Scientist: Which surface does the binder cover? The target is Peptidase M20 domain-containing protein C757.05c from Schizosaccharomyces pombe, and the design is an 89-residue minibinder.

Target sequence: GPLNFGYLSWGQHSILEQDSVQLISHQSLLPAGDNLISLHKSLVEIESLGGNEVNVSDFLKSYLESKGLTVELQRVSSNPTVRDNVYAYLGSQRNTKVVLTSHIDTVNPFLPYYIEGDKIHGRGSCDAKSSVAAQIFAMLELMSEGKVQEGDLSLLFVVGEEIDGIGMKTVANKLNADWEVAIFGEPTENKLGVGHKGNFRFDVYAHGKACHSGYPQEGFSAIEFLLRQCVKLMDTDLPKSKLLGPSTINIGTIEGGAAANILAAEAKAEVFIRVAEDIETIRDIAEDLFDTEHSEIKVIQYSPPQYLDYDIPGMDTVVLAYATDIPYLSDRKMKIYLFGPGSIREAHGPNEYVTFSQLFEGLNGYKRMVMYNLR

Starting binder: DKVEIEVTYNGYTYEYYFETPEKAIRFIKMLLRRIAKRGAKEVTITVTSEDPEELERLAEEIKEALEKLGYKSVEITVEGNKVTITAKE

The predicted pose of the binder on its target:
Amino acid sequence: GPLNFGYLSWGQHSILEQDSVQLISHQSLLPAGDNLISLHKSLVEIESLGGNEVNVSDFLKSYLESKGLTVELQRVSSNPTVRDNVYAYLGSQRNTKVVLTSHIDTVNPFLPYYIEGDKIHGRGSCDAKSSVAAQIFAMLELMSEGKVQEGDLSLLFVVGEEIDGIGMKTVANKLNADWEVAIFGEPTENKLGVGHKGNFRFDVYAHGKACHSGYPQEGFSAIEFLLRQCVKLMDTDLPKSKLLGPSTINIGTIEGGAAANILAAEAKAEVFIRVAEDIETIRDIAEDLFDTEHSEIKVIQYSPPQYLDYDIPGMDTVVLAYATDIPYLSDRKMKIYLFGPGSIREAHGPNEYVTFSQLFEGLNGYKRMVMYNLR
Amino acid sequence: DKVEIEVTYNGYTYEYYFETPEKAIRFIKMLLRRIAKRGAKEVTITVTSEDPEELERLAEEIKEALEKLGYKSVEITVEGNKVTITAKE
């Protein structure tokens, strides 16, 4: 059939946009064989929306074993579906100097694989199956060149990054493997990520005492209290980071009250702070303003900013606006890099793609980063 | 971005930037109270500013705040547009 041949057939088809299918299907059988592009195609064609990663995990186990690697599947959950992380290495030494790691889940919705010009389209083609494919081939090429041996390098592919982080959390708590260097794959346009801002998200619940608005001295307005405290927060000079820039505050929602002629007994705000530096002090500020006799805070998300290693000569750098799984491993004494093919602007969207050149440049970048850190 | 402040305590280093020295000193005084409350035995603060009078004023205010919080050994080192204040309990 034309569009869903998969790699095991002689046909290729595409389409996110039905009108473009014809061009790609006419061009398109990739040759049988085992190369970066055919691996990337296989990964993208396996649907792995968050929570439904088992088929890609099983594929990776079989593929990596066929390359002579020892592969462990780490069970993350069995209900409602089996979800396994994939950890692979040479021989029997589970601790390695360097680990290459990426996530194997994708955001919704699934988008079919197709090639248009120099672009490879599909859900996960950029984020993060481009990094998965490039990392695998970096290891395979270094092995074939005799440049890595047992104990040097491992591969770690995790579930759930886009939804709940449970894959990397399970690694942090239960995998029991040690590394000196971790190289995380995400779309950085093949530049070294220098860091990303943290996330402090919380709800504020304010409590008052309802009364007729003509007699306000008999009550306490939750709305008025919440508004005044939110203004104080917005007027607070939050710390800036030289590397990451300013912290930012967003009062995303605010609500409360029952009617215009009644002092509000209740009010709520949802607050999201992008943290550039010192999340603990920012939390203290928020608690001073909102954890009072008239209100309380419910913390929804509390993730400090992440600073990364970027010391590899000749590689360009970038500050990233998005968060990653890196914080789950940030307590370890190791170097942490962030690097991968493609642009976050194209990830998650309806026209996700990566280019051929970005994939090959990513492959070469991972080889360079591994060799730098094995010296 | 007019005043840079770097603070190290309990093995962690934080970098801060402020548009004015007034904002910087207000924040750092609050931060030092928090650090002292956490029981930090040693704090190192580095202040960078292109205005020497501003740098001197900030250094004196930080020293005074640290002494008020109970740090007994407060040393100041000046190097160009930087001042380093090291406080020990």

Colleague: The site is a patch of helices and adjoining loops, mixing charged and nonpolar side chains. Every structure and outcome here is computed, and none has been checked by experiment.

Scientist: What does E4V+F27L do to the starting design?

Colleague: Predicted binding stays equally poor. Valine replaces a charge on the binder's first strand, and leucine replaces an aromatic ring on its first helix. Neither design can be placed reliably on the target, so there are no contacts to compare. The start remains the current lead.

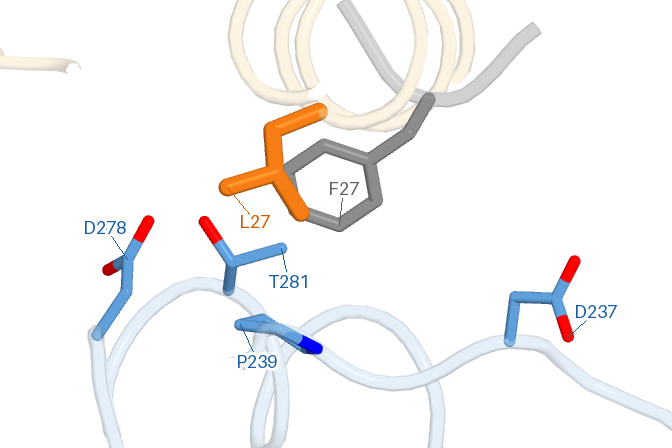
F27L near target D237, P239, D278 and T281, with the old side chain gray, the new one orange and target residues blue. The close-ups each come from a single predicted structure, whose polar contacts are dashed; only those that persist from model to model count as bonds in the text.

Scientist: And Y12R+M30I?

Colleague: The modelled interface is no better. Adding a positive charge on the second strand and a branched side chain on the first helix leaves the placement just as uncertain, and neither change is kept.

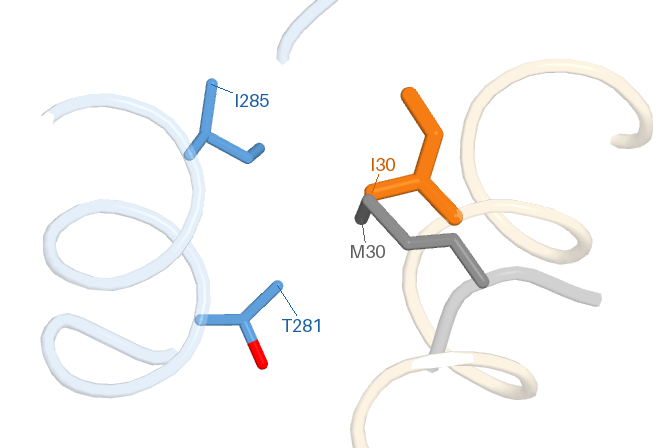
M30I near target T281 and I285.

Scientist: What about Y12R+I35L?

Colleague: That is a predicted gain, and it becomes the current lead. The binder now settles on the target, though the contacts hardly explain why: binder R12 only grazes target E280, and L35, on the first helix, makes no lasting contact. Y12R brings no gain alongside M30I, so either leucine at 35 or keeping M30 may matter.

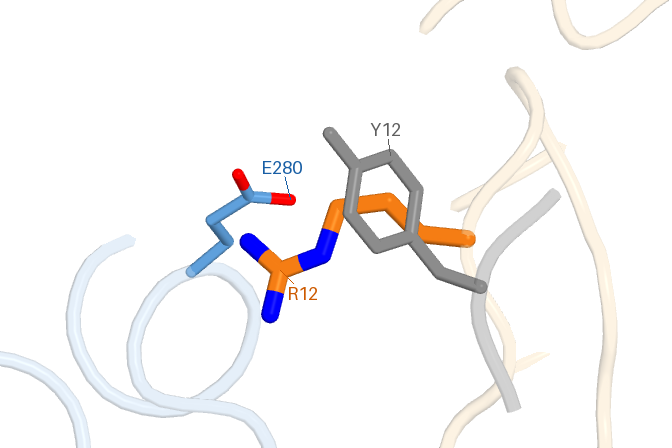
Y12R near target E280.

Scientist: How does K23M+M30F+L35I fare?

Colleague: The modelled interface deteriorates. In the current lead, binder K23 brushes target D237, and M30 rests against target T281 and I285. With these helix changes, the binder has no dependable placement. A rigid ring may fit poorly where flexible methionine sits, but the step cannot separate the causes.

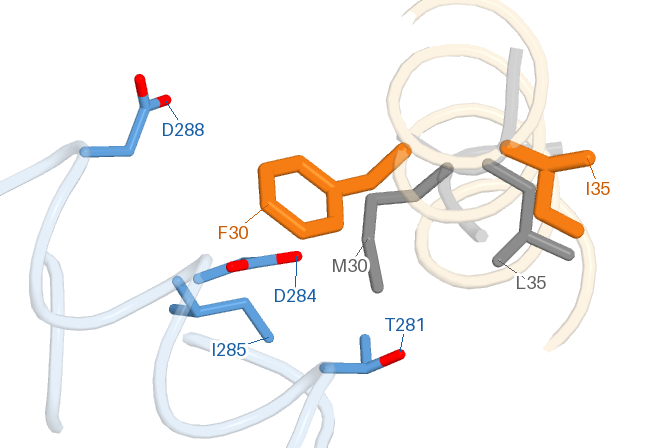
M30F+L35I with target T281, D284, I285 and D288.

Scientist: And K23W+L35I?

Colleague: Predicted binding is weaker, so the current lead stands. Bulky tryptophan replaces the lysine near target D237, and the placement again becomes uncertain. This loss and the previous one share L35I, hinting that leucine supports the binder's helix indirectly, although both also remove K23.

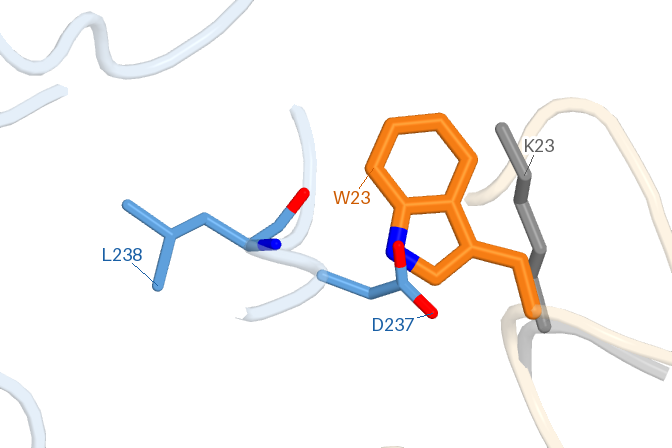
K23W near target D237 and L238.

Scientist: What happens with F27W alone?

Colleague: The modelled interaction gets much stronger, making this the current lead. Phenylalanine lies against target P239, while tryptophan keeps that contact and extends to T281 and I285. The larger ring probably covers this mostly nonpolar patch more fully. Binder R12 also gains a salt bridge with target E280.

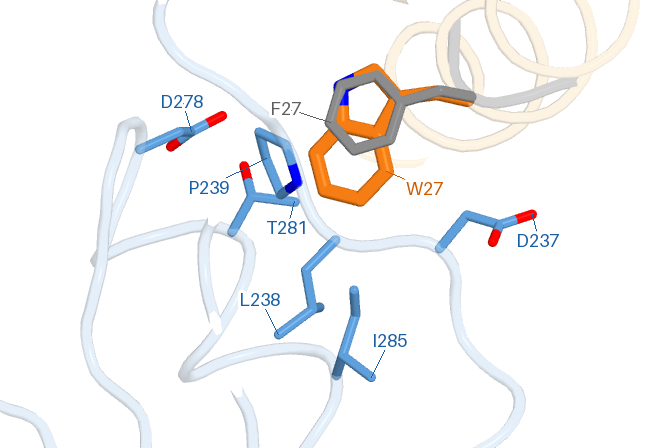
F27W among target D237, L238, P239, D278, T281 and I285.

Scientist: What does W27L+L35I do?

Colleague: It is expected to hurt badly. The ring spanning target P239, T281 and I285 is gone, and no trustworthy arrangement remains. Leucine may be too small for that patch, though L35I could share the blame.

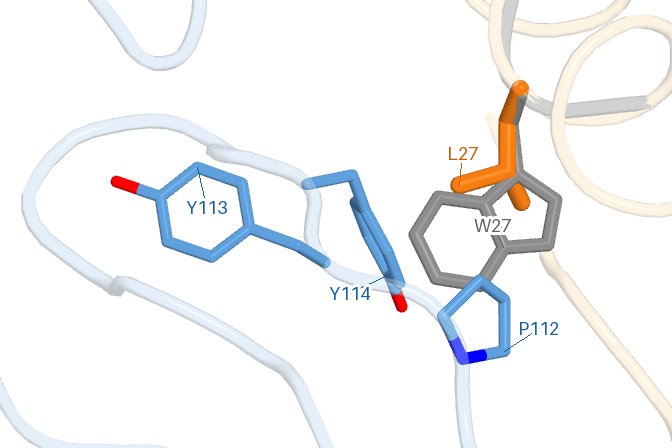
W27L with target P112, Y113 and Y114, the old binder overlaid on the new pose.

Scientist: And Y14R+W27F?

Colleague: That is a large predicted loss. On the second strand, binder Y14 lies against target E277 and D278 and hydrogen-bonds to E280. Arginine keeps the packing and forms salt bridges with D278 and E280, which looks favorable. But F27 retains only target P239, binder Y17 loses its packing and backbone hydrogen bond with target K240, and binder K23 loses its packing on D237 and comes near the like charge of K240. Those costs seem to outweigh the new bridges.

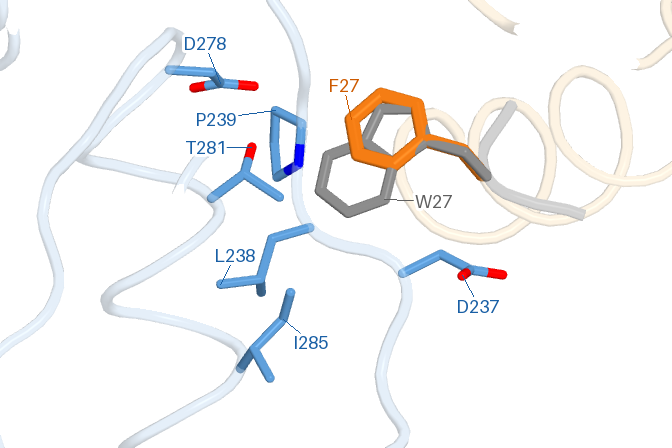
W27F among target D237, L238, P239, D278, T281 and I285.

Scientist: What about K2E+Y14R?

Colleague: The modelled interface improves slightly, and both changes enter the current lead. R14 forms salt bridges with target E277, D278 and E280, an acidic cluster that plausibly suits arginine better than tyrosine. Binder loop position 2 has no stable contact before or after. Elsewhere, binder F18 gains packing against target P239, while E15 loses a backbone hydrogen bond to target E277. The result points to W27F as the likelier problem in the previous step.

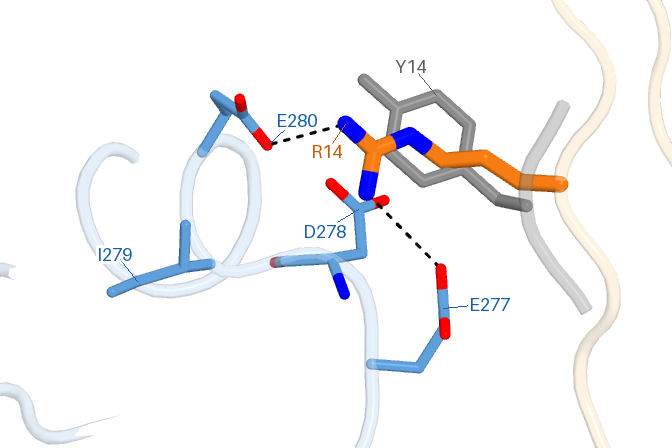
Y14R near target E277, D278, I279 and E280.

Scientist: How does R14K+R26Y compare?

Colleague: Predicted binding is far weaker, with no reliable placement. Lysine keeps the charge at 14 but lacks arginine's broad hydrogen-bonding group, which may matter in the acidic cluster. Tyrosine removes the charge that lets binder R26, on the first helix, pair with target D237. Either change could be responsible.

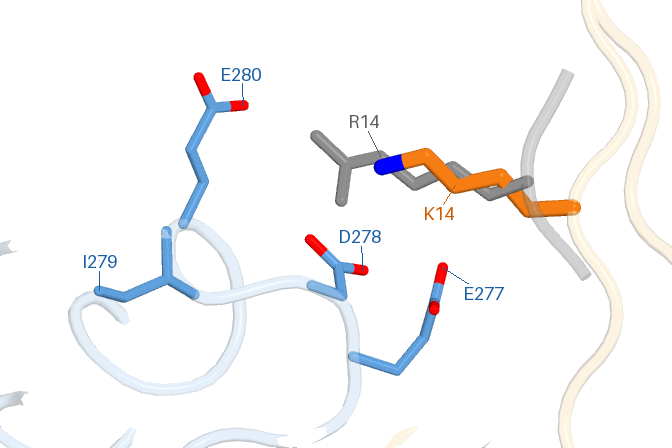
R14K near target E277, D278, I279 and E280.

Scientist: And T20N alone?

Colleague: The modelled interaction is essentially unchanged, so the current lead stays. Neither threonine nor asparagine in this binder loop holds on to the target. Binder K23 gains a salt bridge with target D237, but R14 loses its bridge to target E277, Y16 its packing there, and E19 its bridge to target K240. These shifts may roughly cancel.

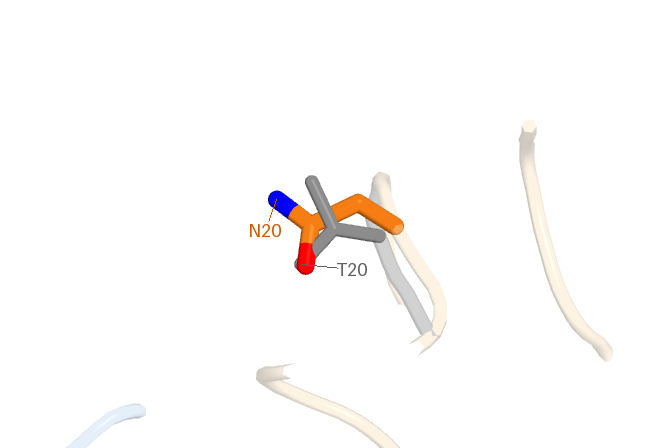
T20N, with no target residue near enough to draw.

Scientist: What does R26Y+W27F give?

Colleague: The modelled interface deteriorates sharply. The binder gives up the arginine paired with target D237 and the tryptophan covering L238, P239, T281 and I285, and its position becomes uncertain. Altering both anchors together may be more than this design tolerates.

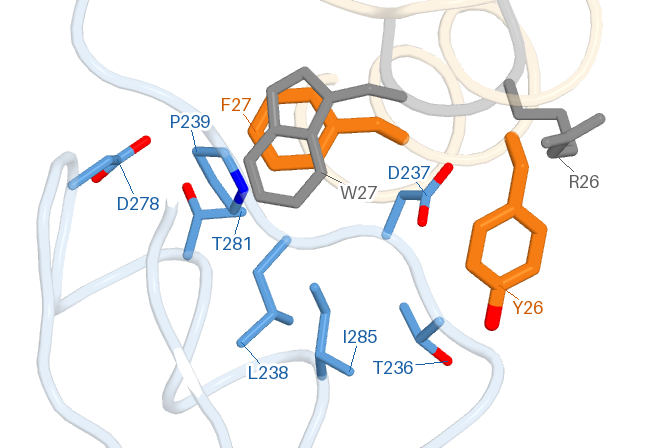
R26Y+W27F with target T236, D237, L238, P239, D278, T281 and I285.

Scientist: And T20N+R26Y?

Colleague: That pair is expected to help slightly, and it becomes the current lead. Position 26 trades its salt bridge with target D237 for packing against T236, I285 and L289 and a hydrogen bond to D288. Binder N20 now lies against D237 and makes a backbone hydrogen bond to it, perhaps filling the vacancy arginine leaves.

Elsewhere, binder E2 pairs with target K240, Y17 hydrogen-bonds to target K242, and F18 meets target D237. Binder E4 loses its bridge to K242, and R14 lets go of target D278.

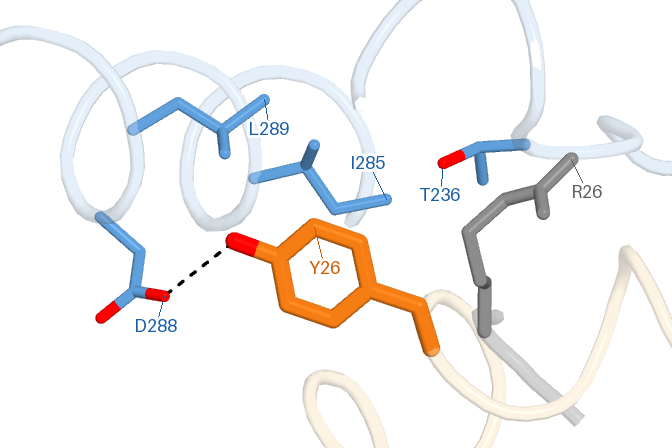
R26Y with target T236, I285, D288 and L289, the old binder overlaid on the new pose.

Scientist: What does W27F do here?

Colleague: Predicted binding is stronger, and the change is carried forward. Phenylalanine now reaches the same target residues as tryptophan: P239, D278, T281 and I285. Binder R14 also recovers its packing and salt bridge with D278. In this arrangement, the smaller ring may cover the patch while leaving its neighbors more room.

This design differs from the R26Y+W27F variant only by T20N. So asparagine, neutral when added alone, makes a large predicted difference alongside Y26 and F27.

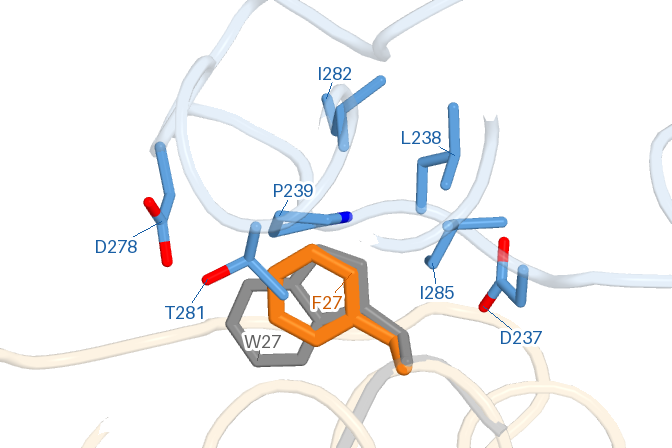
W27F among target D237, L238, P239, D278, T281, I282 and I285.

Scientist: And F27G+R33H?

Colleague: The modelled interaction gets much weaker, and the binder has no convincing placement. Glycine removes the ring from the nonpolar patch and can destabilize a helix. On the same helix, histidine is shorter than arginine and mostly uncharged, so it probably cannot sustain R33's salt bridge with target D288. Their separate effects are unknown.

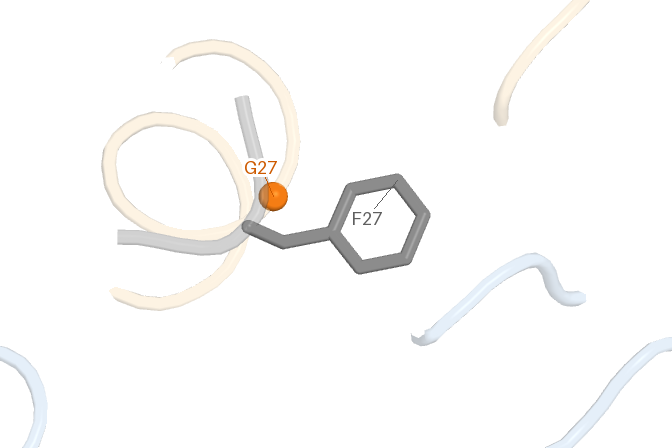
F27G, the old binder overlaid on the new pose, with no target residue near enough to draw.

Scientist: Which design comes out best overall?

Colleague: The one carrying K2E+Y12R+Y14R+T20N+R26Y+I35L, with position 27 back at phenylalanine. Its predicted binding is far stronger than the start's, and its interface is modelled with confidence.

Its sequence: DEVEIEVTYNGRTREYYFENPEKAIYFIKMLLRRLAKRGAKEVTITVTSEDPEELERLAEEIKEALEKLGYKSVEITVEGNKVTITAKE

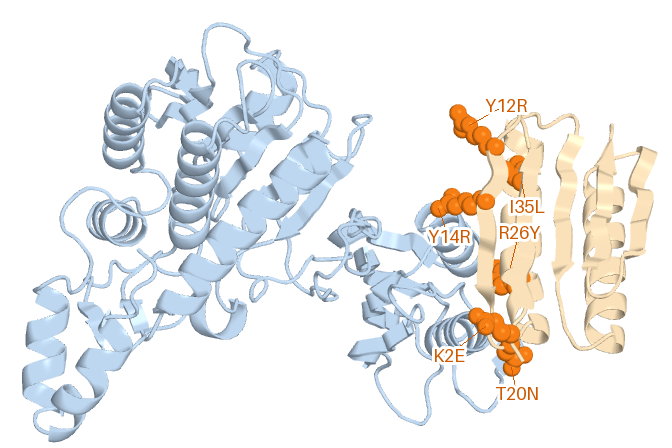
The whole final complex, with the target pale blue, the binder pale orange and side chains that differ from the start as orange spheres.

Scientist: So what does this target want from a binder?

Colleague: The predictions favor a nonpolar center bordered by complementary charges. An aromatic ring at binder position 27 covers target P239, T281 and I285, with tryptophan favored in the earlier setting and phenylalanine once N20 and Y26 are present. Binder Y26 and M30 extend the packing around target I285, while N20 holds target D237.

Along the binder's second strand, Y16 and F18 lie against target P239, and Y17 bonds backbone to backbone with target K240. Arginines at binder positions 14, 33, 34 and 38 meet the target's acidic E277, D278, E280, D284 and D288, while binder E2 and E19 pair with K240.

The predictions disfavor Y26 with F27 unless N20 accompanies them. They also suggest avoiding leucine or glycine at 27 and replacements of R14, K23, M30, R33 or L35, though that evidence comes only from combined changes.